# Nanobody design against the ribosomal processing cysteine protease Prp from Eubacteriales

Target sequence: MIQAIFFKNNENIIGFEIKNHGRDIVCSAVSILSLNTVNSLEAFTDAKYSVDYDTNGGFLKCIINKNSLCEKAILLLSSLELGLKGIEIEYPKDISLKYKEV

Starting nanobody, numbered sequentially along the chain: EVQLVESGGGLVQPGGSLRLSCAASDYRYIFFLVGWYRQAPGKGREFVAAILGRSSAQYADSVKGRFTISRDNSKNTVYLQMNSLRAEDTAVYYCAAQAIFGSDELYWGQGTQVTVSS

Structure prediction before any mutation:
């Protein structure tokens, strides 16, 4: 089961951590959505962020540096949350979302 | 099915440089975790470098400072720039790709030979 944690600060999503492996369409959807978000942060924003991942797969963490928060970065992370929530609704045995205030 | 094609290998003297390319046939390649691995004769396959997204790279300790992995998503291609080559770098170099949350399936290229000899 894929586990996703969204990190929140005052109603804004400022980061995420996704771990474990999925099967079939769920793993492909989560991989594409999360990587597109990281790529979009670099391509479309000036936000500073950290990216940590396991070279064997099964772990990705991305956190925006608080002093570089911007509307574009928050929007991209909120878009990821929207997409992953839709997947959880359709495949509740394959992915679980959690939230952590930071 | 993702097909990966490595190129850029060859014979080079110690201290020399080569640039390896890994080209993919699948548009999803830009969303894969992509890695370079190498295998010397009689040895197991070992990790060399990986890239996630546009620029998030990691390296094996043995190649840090000498090798650079990069990605050109417009060409569906990952590069390995190898500088200050040593005899110990002689191996067949393979690229591999996987969905970062996929279960254990890696797509492998056929490999390209790198030979470093004086």
């Amino acid at each position: 089961m894929i586990q996703a944690i969204f990190f929140k600060n005052n109603e804004n999503i400022i980061g995420f951590e996704i771990k474990n492996h999925g099967r079939d369409i769920v793993c492909s959807a989560v991989s594409i959505l999360s990587l597109n978000t990281v790529n979009s942060l670099e391509a479309f924003t000036d936000a500073k962020y950290s990216v940590d991942y396991d070279t064997n797969g099964g772990f990705l963490k991305c956190i925006i540096n608080k002093n570089s928060l911007c509307e574009k970065a928050i929007l991209l992370l909120s878009s990821l949350e929207l997409g992953l929530k839709g997947i959880e609704i359709e495949y509740p045995k394959d992915i679980s979302l959690k939230y952590k205030e930071v | 099915e993702v097909q990966l094609v490595e190129s850029g290998g060859g014979l080079v003297q110690p201290g020399g440089s080569l640039r390896l390319s890994c080209a993919a046939s699948d548009y999803r390649y830009i969303f894969f975790l992509v890695g370079w691995y190498r295998q010397a004769p009689g040895k197991g396959r070992e990790f060399v470098a990986a890239i996630l997204g546009r620029s998030s790279a990691q390296y094996a300790d043995s190649v840090k400072g000498r090798f650079t992995i990069s990605r050109d998503n417009s060409k569906n291609t990952v590069y390995l720039q190898m500088n200050s080559l040593r005899a110990e770098d002689t191996a067949v170099y393979y690229c591999a790709a996987q969905a970062i949350f996929g279960s254990d399936e890696l797509y492998w290229g056929q490999g390209t030979q790198v030979t470093v000899s004086s």

All structures and outcomes here were predicted by a model, and none was checked by experiment.

## S56N and A57T

In the binder's CDR2, Ser56 made a backbone hydrogen bond to target Tyr53, which Ala57 only grazed. The candidate came out ahead in the prediction and became the baseline. Asn56 kept the bond and also reached target Val51, while Thr57 stayed peripheral. The added contact may have helped, though the swaps were not tested separately.

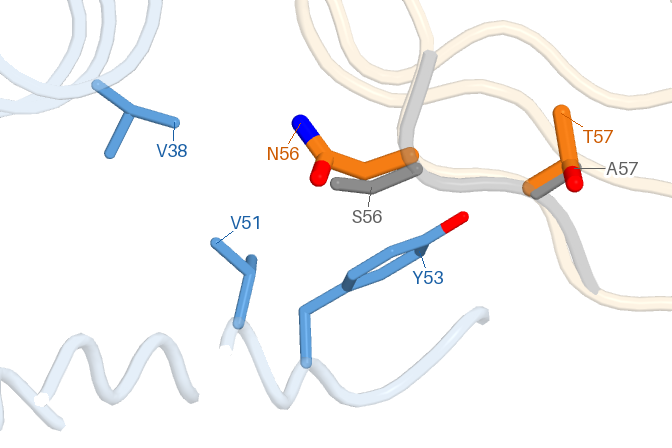
S56N and A57T near target Val38, Val51 and Tyr53, with old side chains gray, new ones orange and target residues blue. In every panel, a dashed line is a polar contact in that particular model; some don't hold up in repeat predictions, and the text doesn't count them.

## S55E and F101W

Ser55 hydrogen-bonded to target Glu42. In CDR3, Phe101 nestled among target Ile18, Val30, Ser31, Gly58, Phe59 and Leu60. Predicted binding was greatly reduced, and the baseline stayed. The model could not place this binder reliably. Charge repulsion from Glu42 or an indole too large for the pocket could have been responsible.

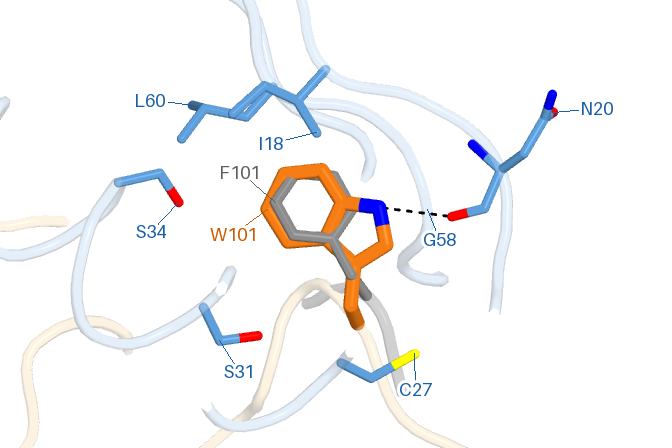
F101W with target Ile18, Ser31 and Leu60.

## S55G and D104Y

Ser55 supplied its bond to target Glu42, and CDR3's Asp104 brushed target His21. This pair fell far behind in the prediction. Tyr104 reached target Cys27, but Gly55 made no lasting contact. Binder Arg54 lost its salt bridge to Glu42 and Phe101 its backbone bond to target Gly22, suggesting that both loops were disturbed.

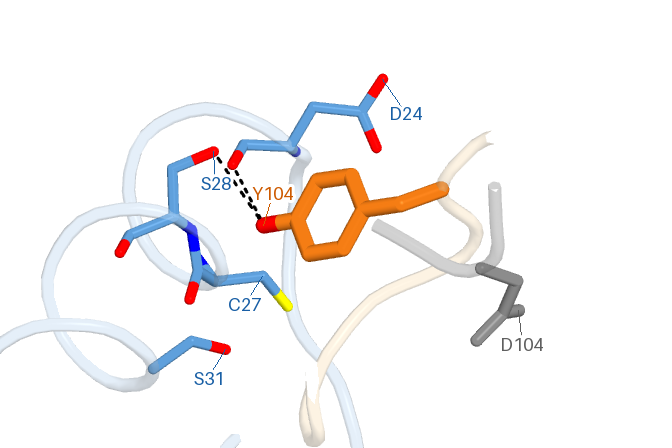
D104Y near target Asp24, Cys27 and Ser28, with the old binder laid onto the new pose.

## S103Q and D104S

Both old residues lightly touched target His21, and Ser103 also skimmed Gly22. The swaps sharply reduced predicted binding. The new side chains remained marginal, but binder Phe31 and Leu52 lost contacts with the target helix while Phe32 gained some. The local contacts did not explain this rearrangement.

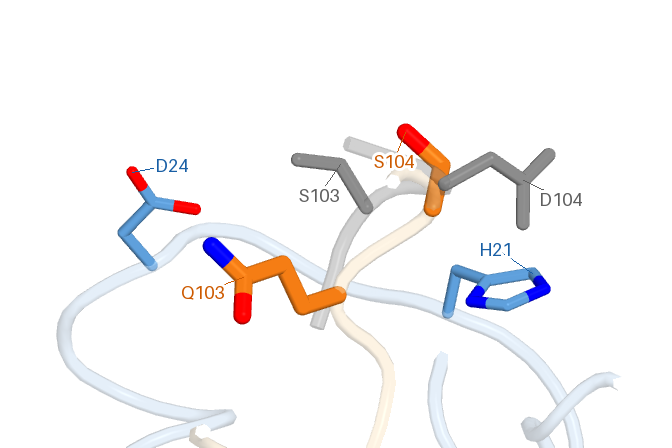
S103Q and D104S beside target His21 and Asp24.

## L33T and G102R

CDR1's Leu33 lay against target Tyr53 and Thr55, and Gly102 made a backbone hydrogen bond to target His21. The prediction put the candidate far behind. Thr33 kept only Tyr53, and Arg102 met target Cys27 without the His21 bond. Reduced hydrophobic cover or crowding at the CDR3 tip may have contributed.

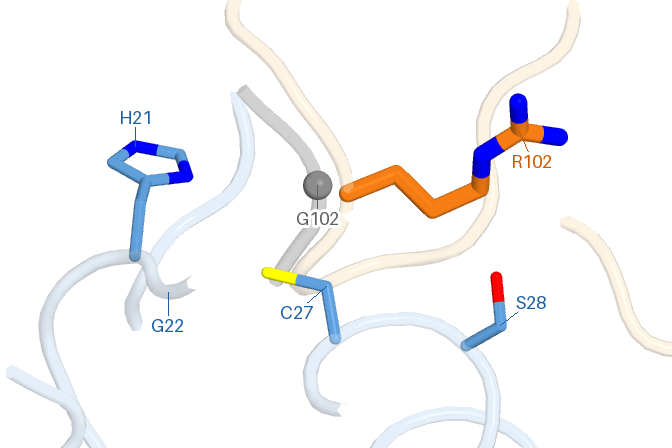
G102R among target His21, Gly22, Cys27 and Ser28.

## I51Y and D104T

Ile51 had only glancing contact with target Tyr53, as did Asp104 with target His21. Predicted binding dropped steeply, and no dependable binding arrangement emerged. Such faint original contacts could not explain the loss, though either residue might have supported its loop's shape.

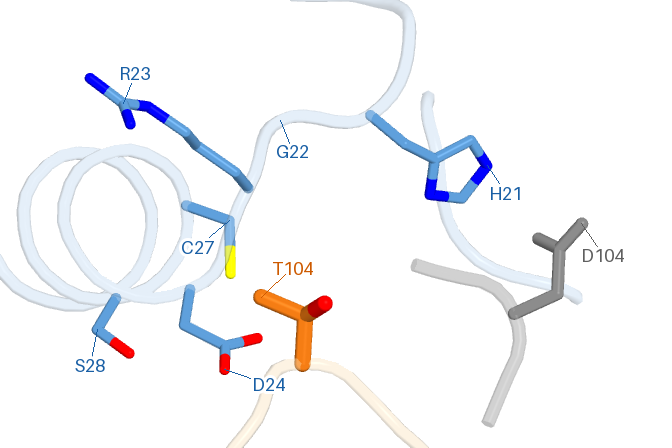
D104T near target His21, Arg23 and Asp24, with the variant laid onto the earlier pose.

## F32V and R54S

Phe32 grazed target Leu35. Arg54 lay along target Asn39 and Glu42, with a backbone hydrogen bond to the first and a salt bridge to the second. The candidate came out far behind in the prediction. Val32 pressed against Leu35, but binder Phe31 lost target Ile32 and Leu35, and Ser54 hardly reached its partners. Thinner coverage of the helix was a plausible cause.

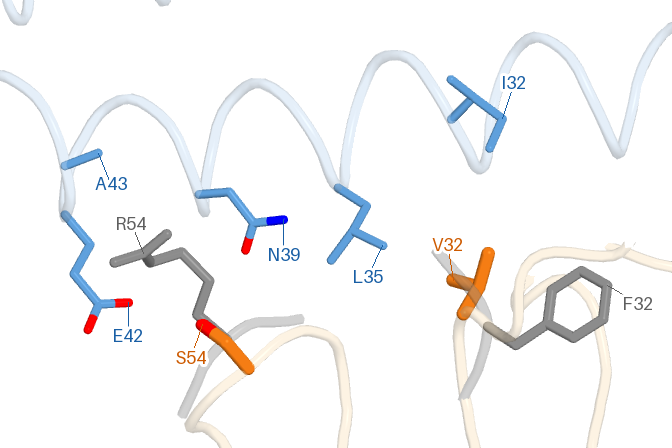
R54S and F32V along target Ile32, Leu35, Asn39 and Glu42.

## A50V and S55T

Ala50 touched target Thr55 and made a backbone hydrogen bond to Tyr53, while the binder's Ser55 bonded to target Glu42. Predicted binding was reduced. Val50 touched both target residues, but both hydrogen bonds disappeared, as did binder Arg54's hold on target Asn39. The branched side chains may have fitted poorly in this close-set region.

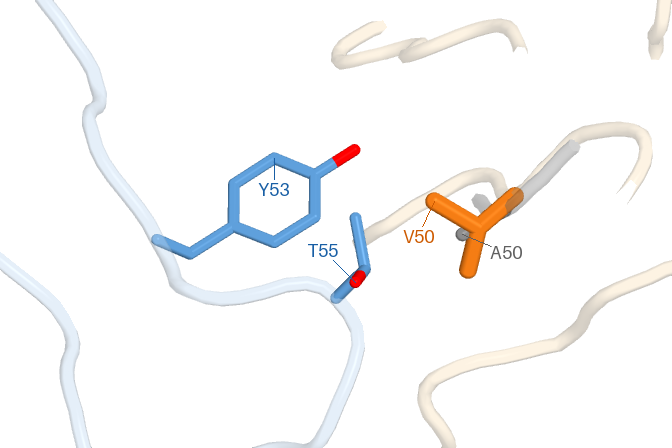
A50V beside target Tyr53 and Thr55.

## R54F and Q58K

Arg54 engaged target Asn39 and Glu42. Gln58 rested against target Tyr53 and Thr55 and hydrogen-bonded to the Tyr53 backbone. Together the swaps improved predicted binding and were carried into the baseline. Phe54 gave up the salt bridge but kept the packing and the backbone bond to Asn39. Lys58 retained glutamine's contacts and added a salt bridge to target Asp52. Covering the helix thus seemed not to require a charge at position 54.

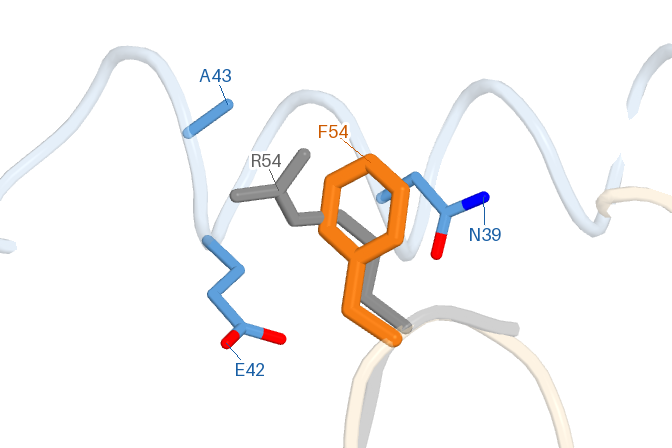
R54F against target Asn39, Glu42 and Ala43.

## F31G and F54N

Phe31 covered target Ile32 and Asn36, and Phe54 covered target Asn39 and Glu42. This candidate came out behind in the prediction. Gly31 only skimmed the helix, and Asn54 kept just the backbone bond to Asn39. A new bond from binder Gln98 to the backbone of target Asn56 apparently could not make up for two missing rings.

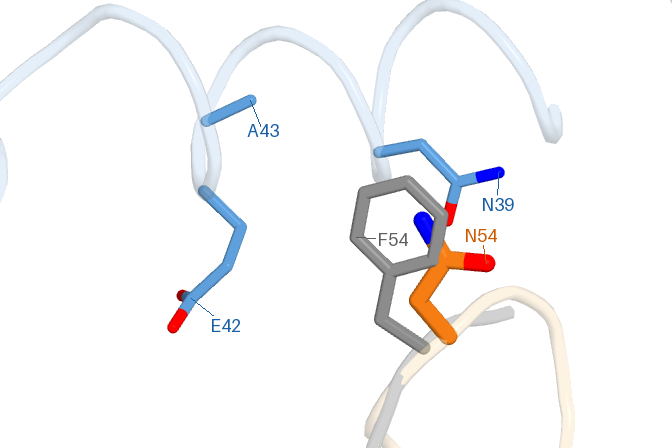
F54N beside target Asn39, Glu42 and Ala43.

## N56E and I100Y

Asn56 contacted target Val51 and Tyr53. Ile100 sat against target Ser31 and shared a backbone hydrogen bond with Gly58. Predicted binding was much reduced. Glu56 added contacts with target Val38 and Tyr49, but Tyr100 lay against Cys27 and Ser28 without the Gly58 bond. Binder Phe54 and Ser55 also lost target Glu42. The new contacts seemingly came at the expense of more useful ones.

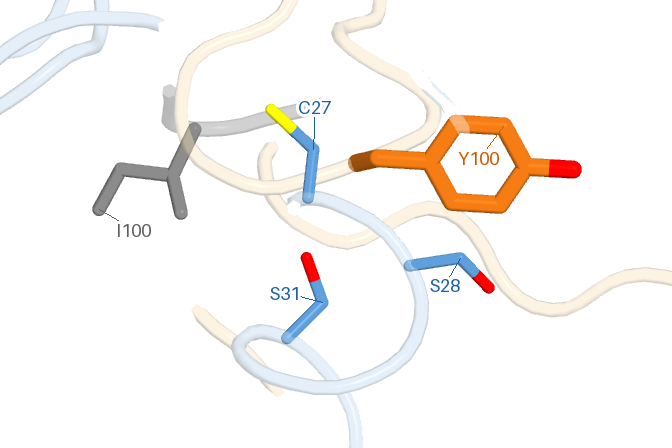
I100Y near target Cys27, Ser28 and Ser31, with the old binder laid onto the new pose.

## F32L and G53A

Phe32 made light contact with target Leu35, and Gly53 with target Asn39. The prediction left this pair far behind. Leu32 met target Ile32 and Leu35, and Ala53 met Asn39 and Glu42, taking over the backbone bond to Asn39 from Phe54. Binder Ala50 lost target Thr55. The added methyl may have shifted CDR2, though the contacts hardly explained so large a drop.

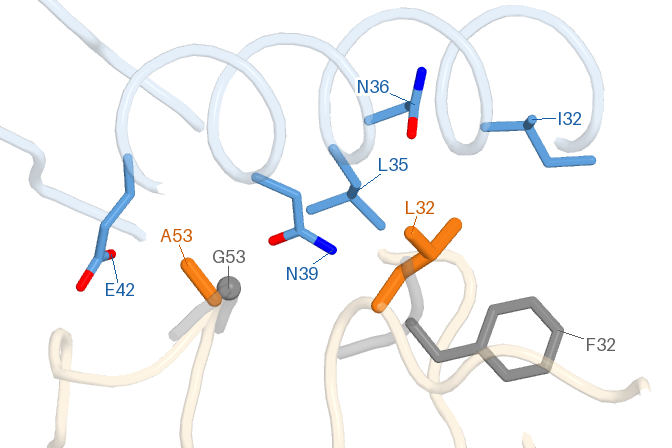
F32L and G53A along target Ile32, Leu35, Asn39 and Glu42, with the old binder laid onto the new pose.

## A99L and G102S

Ala99 just reached target Ser31, and Gly102 made its backbone bond to target His21. Predicted binding improved, so both swaps joined the baseline. Leu99 settled against target Ser28 and Ser31, while Ser102 made only light contacts. Binder Ile100 gained target Gly57, and Ser103 a backbone bond with target Gly22. CDR3 appeared better seated, although neither swap could be credited alone.

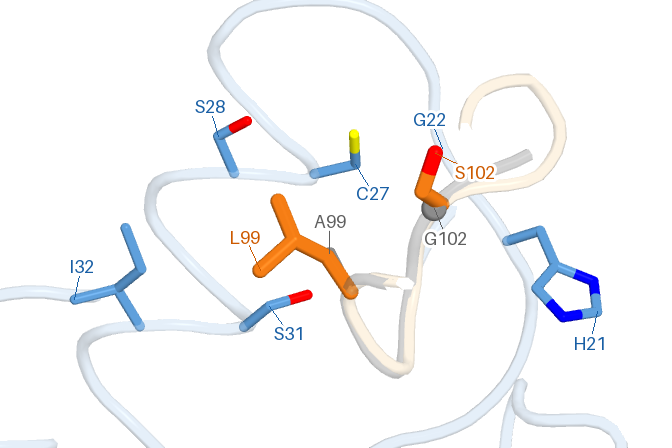
A99L and G102S near target His21, Gly22, Ser28 and Ser31.

## I51L and I100Q

Ile51 grazed target Tyr53, while Ile100 touched target Ser31 and Gly57 and bonded to the Gly58 backbone. The candidate finished far behind in the prediction, with no trustworthy placement on the target. Polar, flexible glutamine may have replaced isoleucine poorly, but the swap at 51 could equally have mattered.

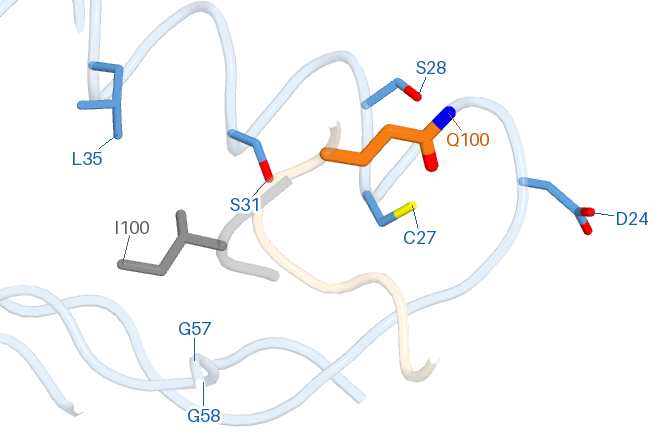
I100Q near target Ser31, Gly57 and Gly58, with the variant laid onto the earlier pose.

## F54G and I100S

Phe54 covered target Asn39 and Glu42, and Ile100 bridged target Ser31 and the Gly57–Gly58 loop. Predicted binding fell heavily. The binder shifted, Gly54 made a backbone bond to Glu42, and Ser100 had no stable partner. Binder Phe31 and Leu99 lost helix contacts too. Removing bulk from two loops probably loosened the whole fit.

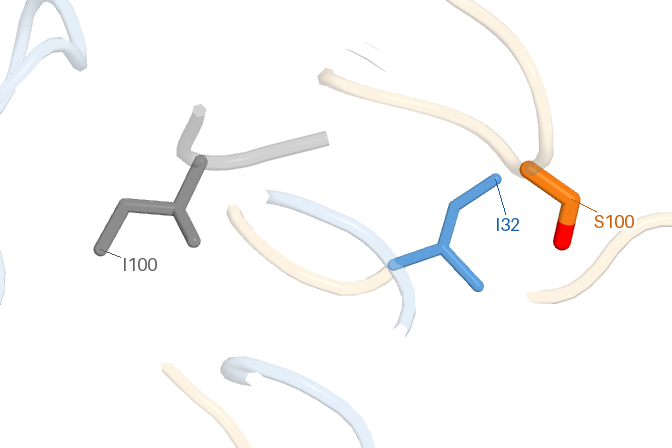
I100S with target Ile32, showing the old binder laid onto the new pose.

## F31G and F54N with Leu99 and Ser102 present

In this baseline, Phe31 still touched target Ile32 and Asn36, and Phe54 target Asn39 and Glu42. The pair again came out behind in the prediction. Asn54 held Asn39 but not Glu42, and Gly31 contributed little. Although binder Ile30 reached target Ile32, the revised CDR3 evidently did not make both rings dispensable.

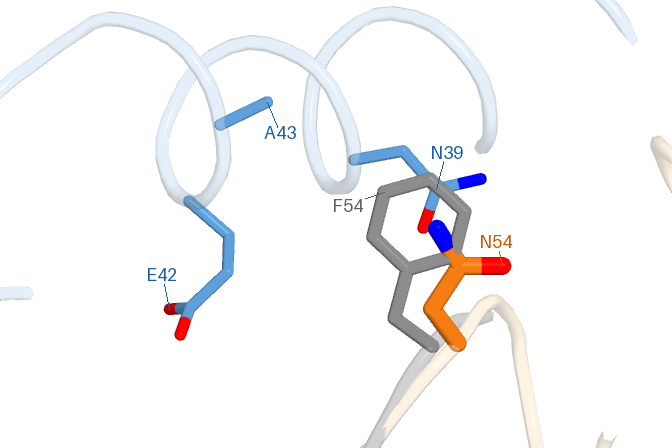
F54N near target Asn39, Glu42 and Ala43.

## Q98S and S103T

Gln98 brushed target Asn56 and Gly57, while Ser103 touched target His21 and bonded to the Gly22 backbone. Predicted binding was essentially unchanged, and the baseline was retained. Ser98 lost contact, and Thr103 kept only His21. Binder Phe101 traded its backbone bond with Gly22 for one with His21, and Phe31 regained target Leu35. Gains and losses may have balanced.

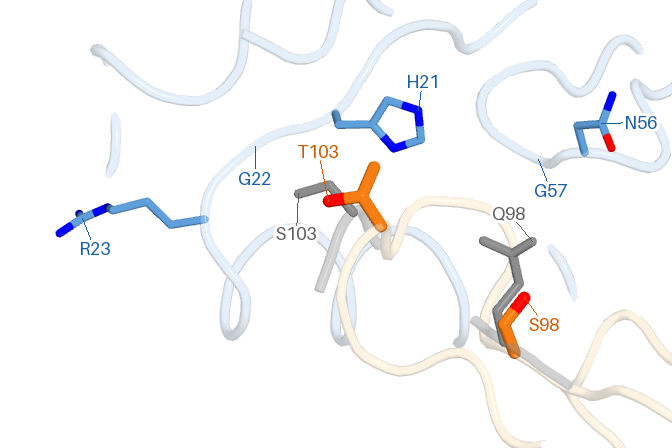
Q98S and S103T near target His21, Gly22, Asn56 and Gly57.

## F54E and L99Q

Phe54 lay over target Asn39 and Glu42, and Leu99 over target Ser28 and Ser31. These swaps reduced predicted binding. Glu54 kept the backbone bond to Asn39 but placed an acid against Glu42. Gln99 hydrogen-bonded to Ser28 and lost Ser31. Charge repulsion, weaker packing or both likely outweighed the new bond.

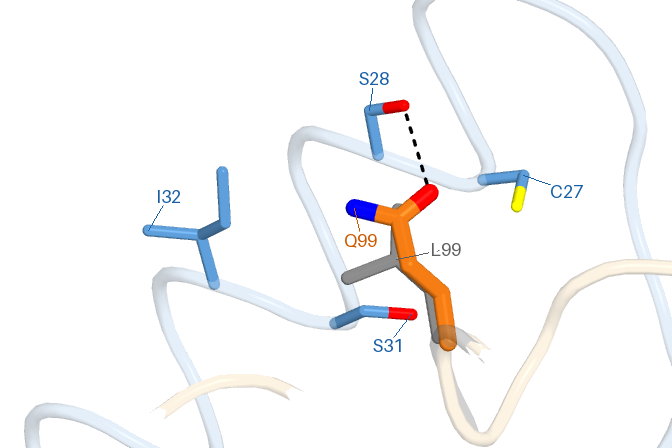
L99Q beside target Cys27, Ser28, Ser31 and Ile32.

## F31G and F54G

Phe31 rested on target Ile32 and Asn36, and Phe54 on target Asn39 and Glu42. The prediction placed the candidate behind the baseline. Gly31 only skimmed the helix, and Gly54 kept just the backbone bond to Asn39. As with asparagine at 54, that bond apparently could not compensate for losing both aromatic side chains.

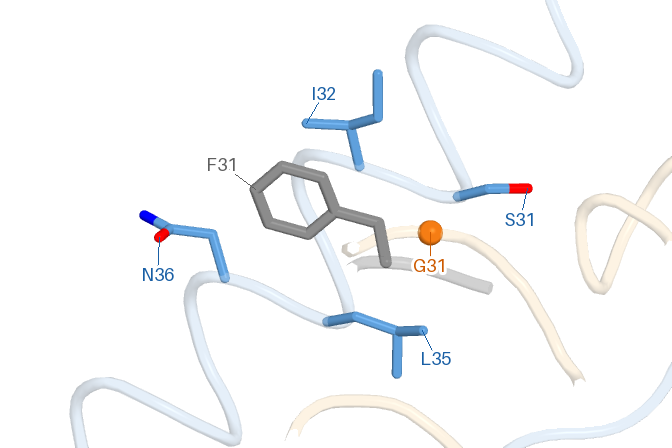
F31G near target Ser31, Ile32, Leu35 and Asn36.

## The resulting design

The best design carried S56N, A57T, R54F, Q58K, A99L and G102S. It came out far ahead of the start in the prediction, with a confidently modelled interface.

Final sequence: EVQLVESGGGLVQPGGSLRLSCAASDYRYIFFLVGWYRQAPGKGREFVAAILGFSNTKYADSVKGRFTISRDNSKNTVYLQMNSLRAEDTAVYYCAAQLIFSSDELYWGQGTQVTVSS

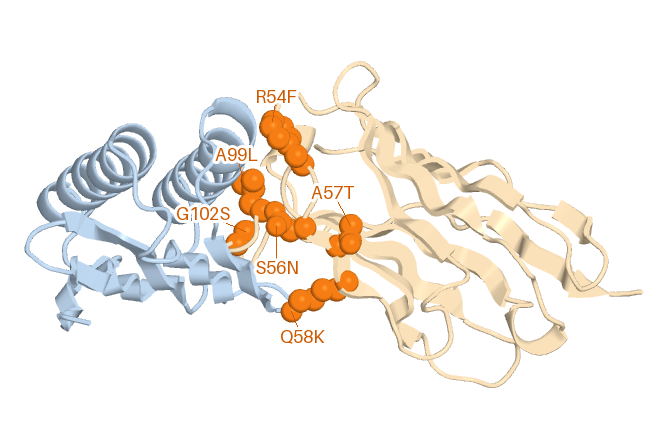
The final complex, with the target pale blue, the binder pale orange and side chains that differ from the start as orange spheres.

## What the predictions favored against Prp

Swaps were always paired, so preferences at single positions remained inferences. In CDR3, the predictions favored Phe101 in the pocket lined by target Ile18, Val30 and Leu60, with aliphatic Leu99 and Ile100 against target Ser31. Small residues suited binder positions 102 and 103, beside target His21 and Gly22.

Along the target helix, they favored broad side chains, with binder Phe31 on Ile32 and Asn36, Leu52 on Leu35, and Phe54 on Asn39 and Glu42. Ser55 offered Glu42 a small, neutral hydrogen-bond donor. On the target strand, binder Asn56 met Val51 and Tyr53, and positively charged Lys58 paired with Asp52. Binder Leu33, Phe47 and Ala50 surrounded target Thr55.

The predictions argued against acids facing target Glu42, stripping the rings from binder positions 31 and 54, and replacing Ile100 or enlarging Phe101. Faint contact did not make a position safe to change: every candidate that altered binder Phe32, Ile51, Gly53 or Asp104 came out far behind in the prediction.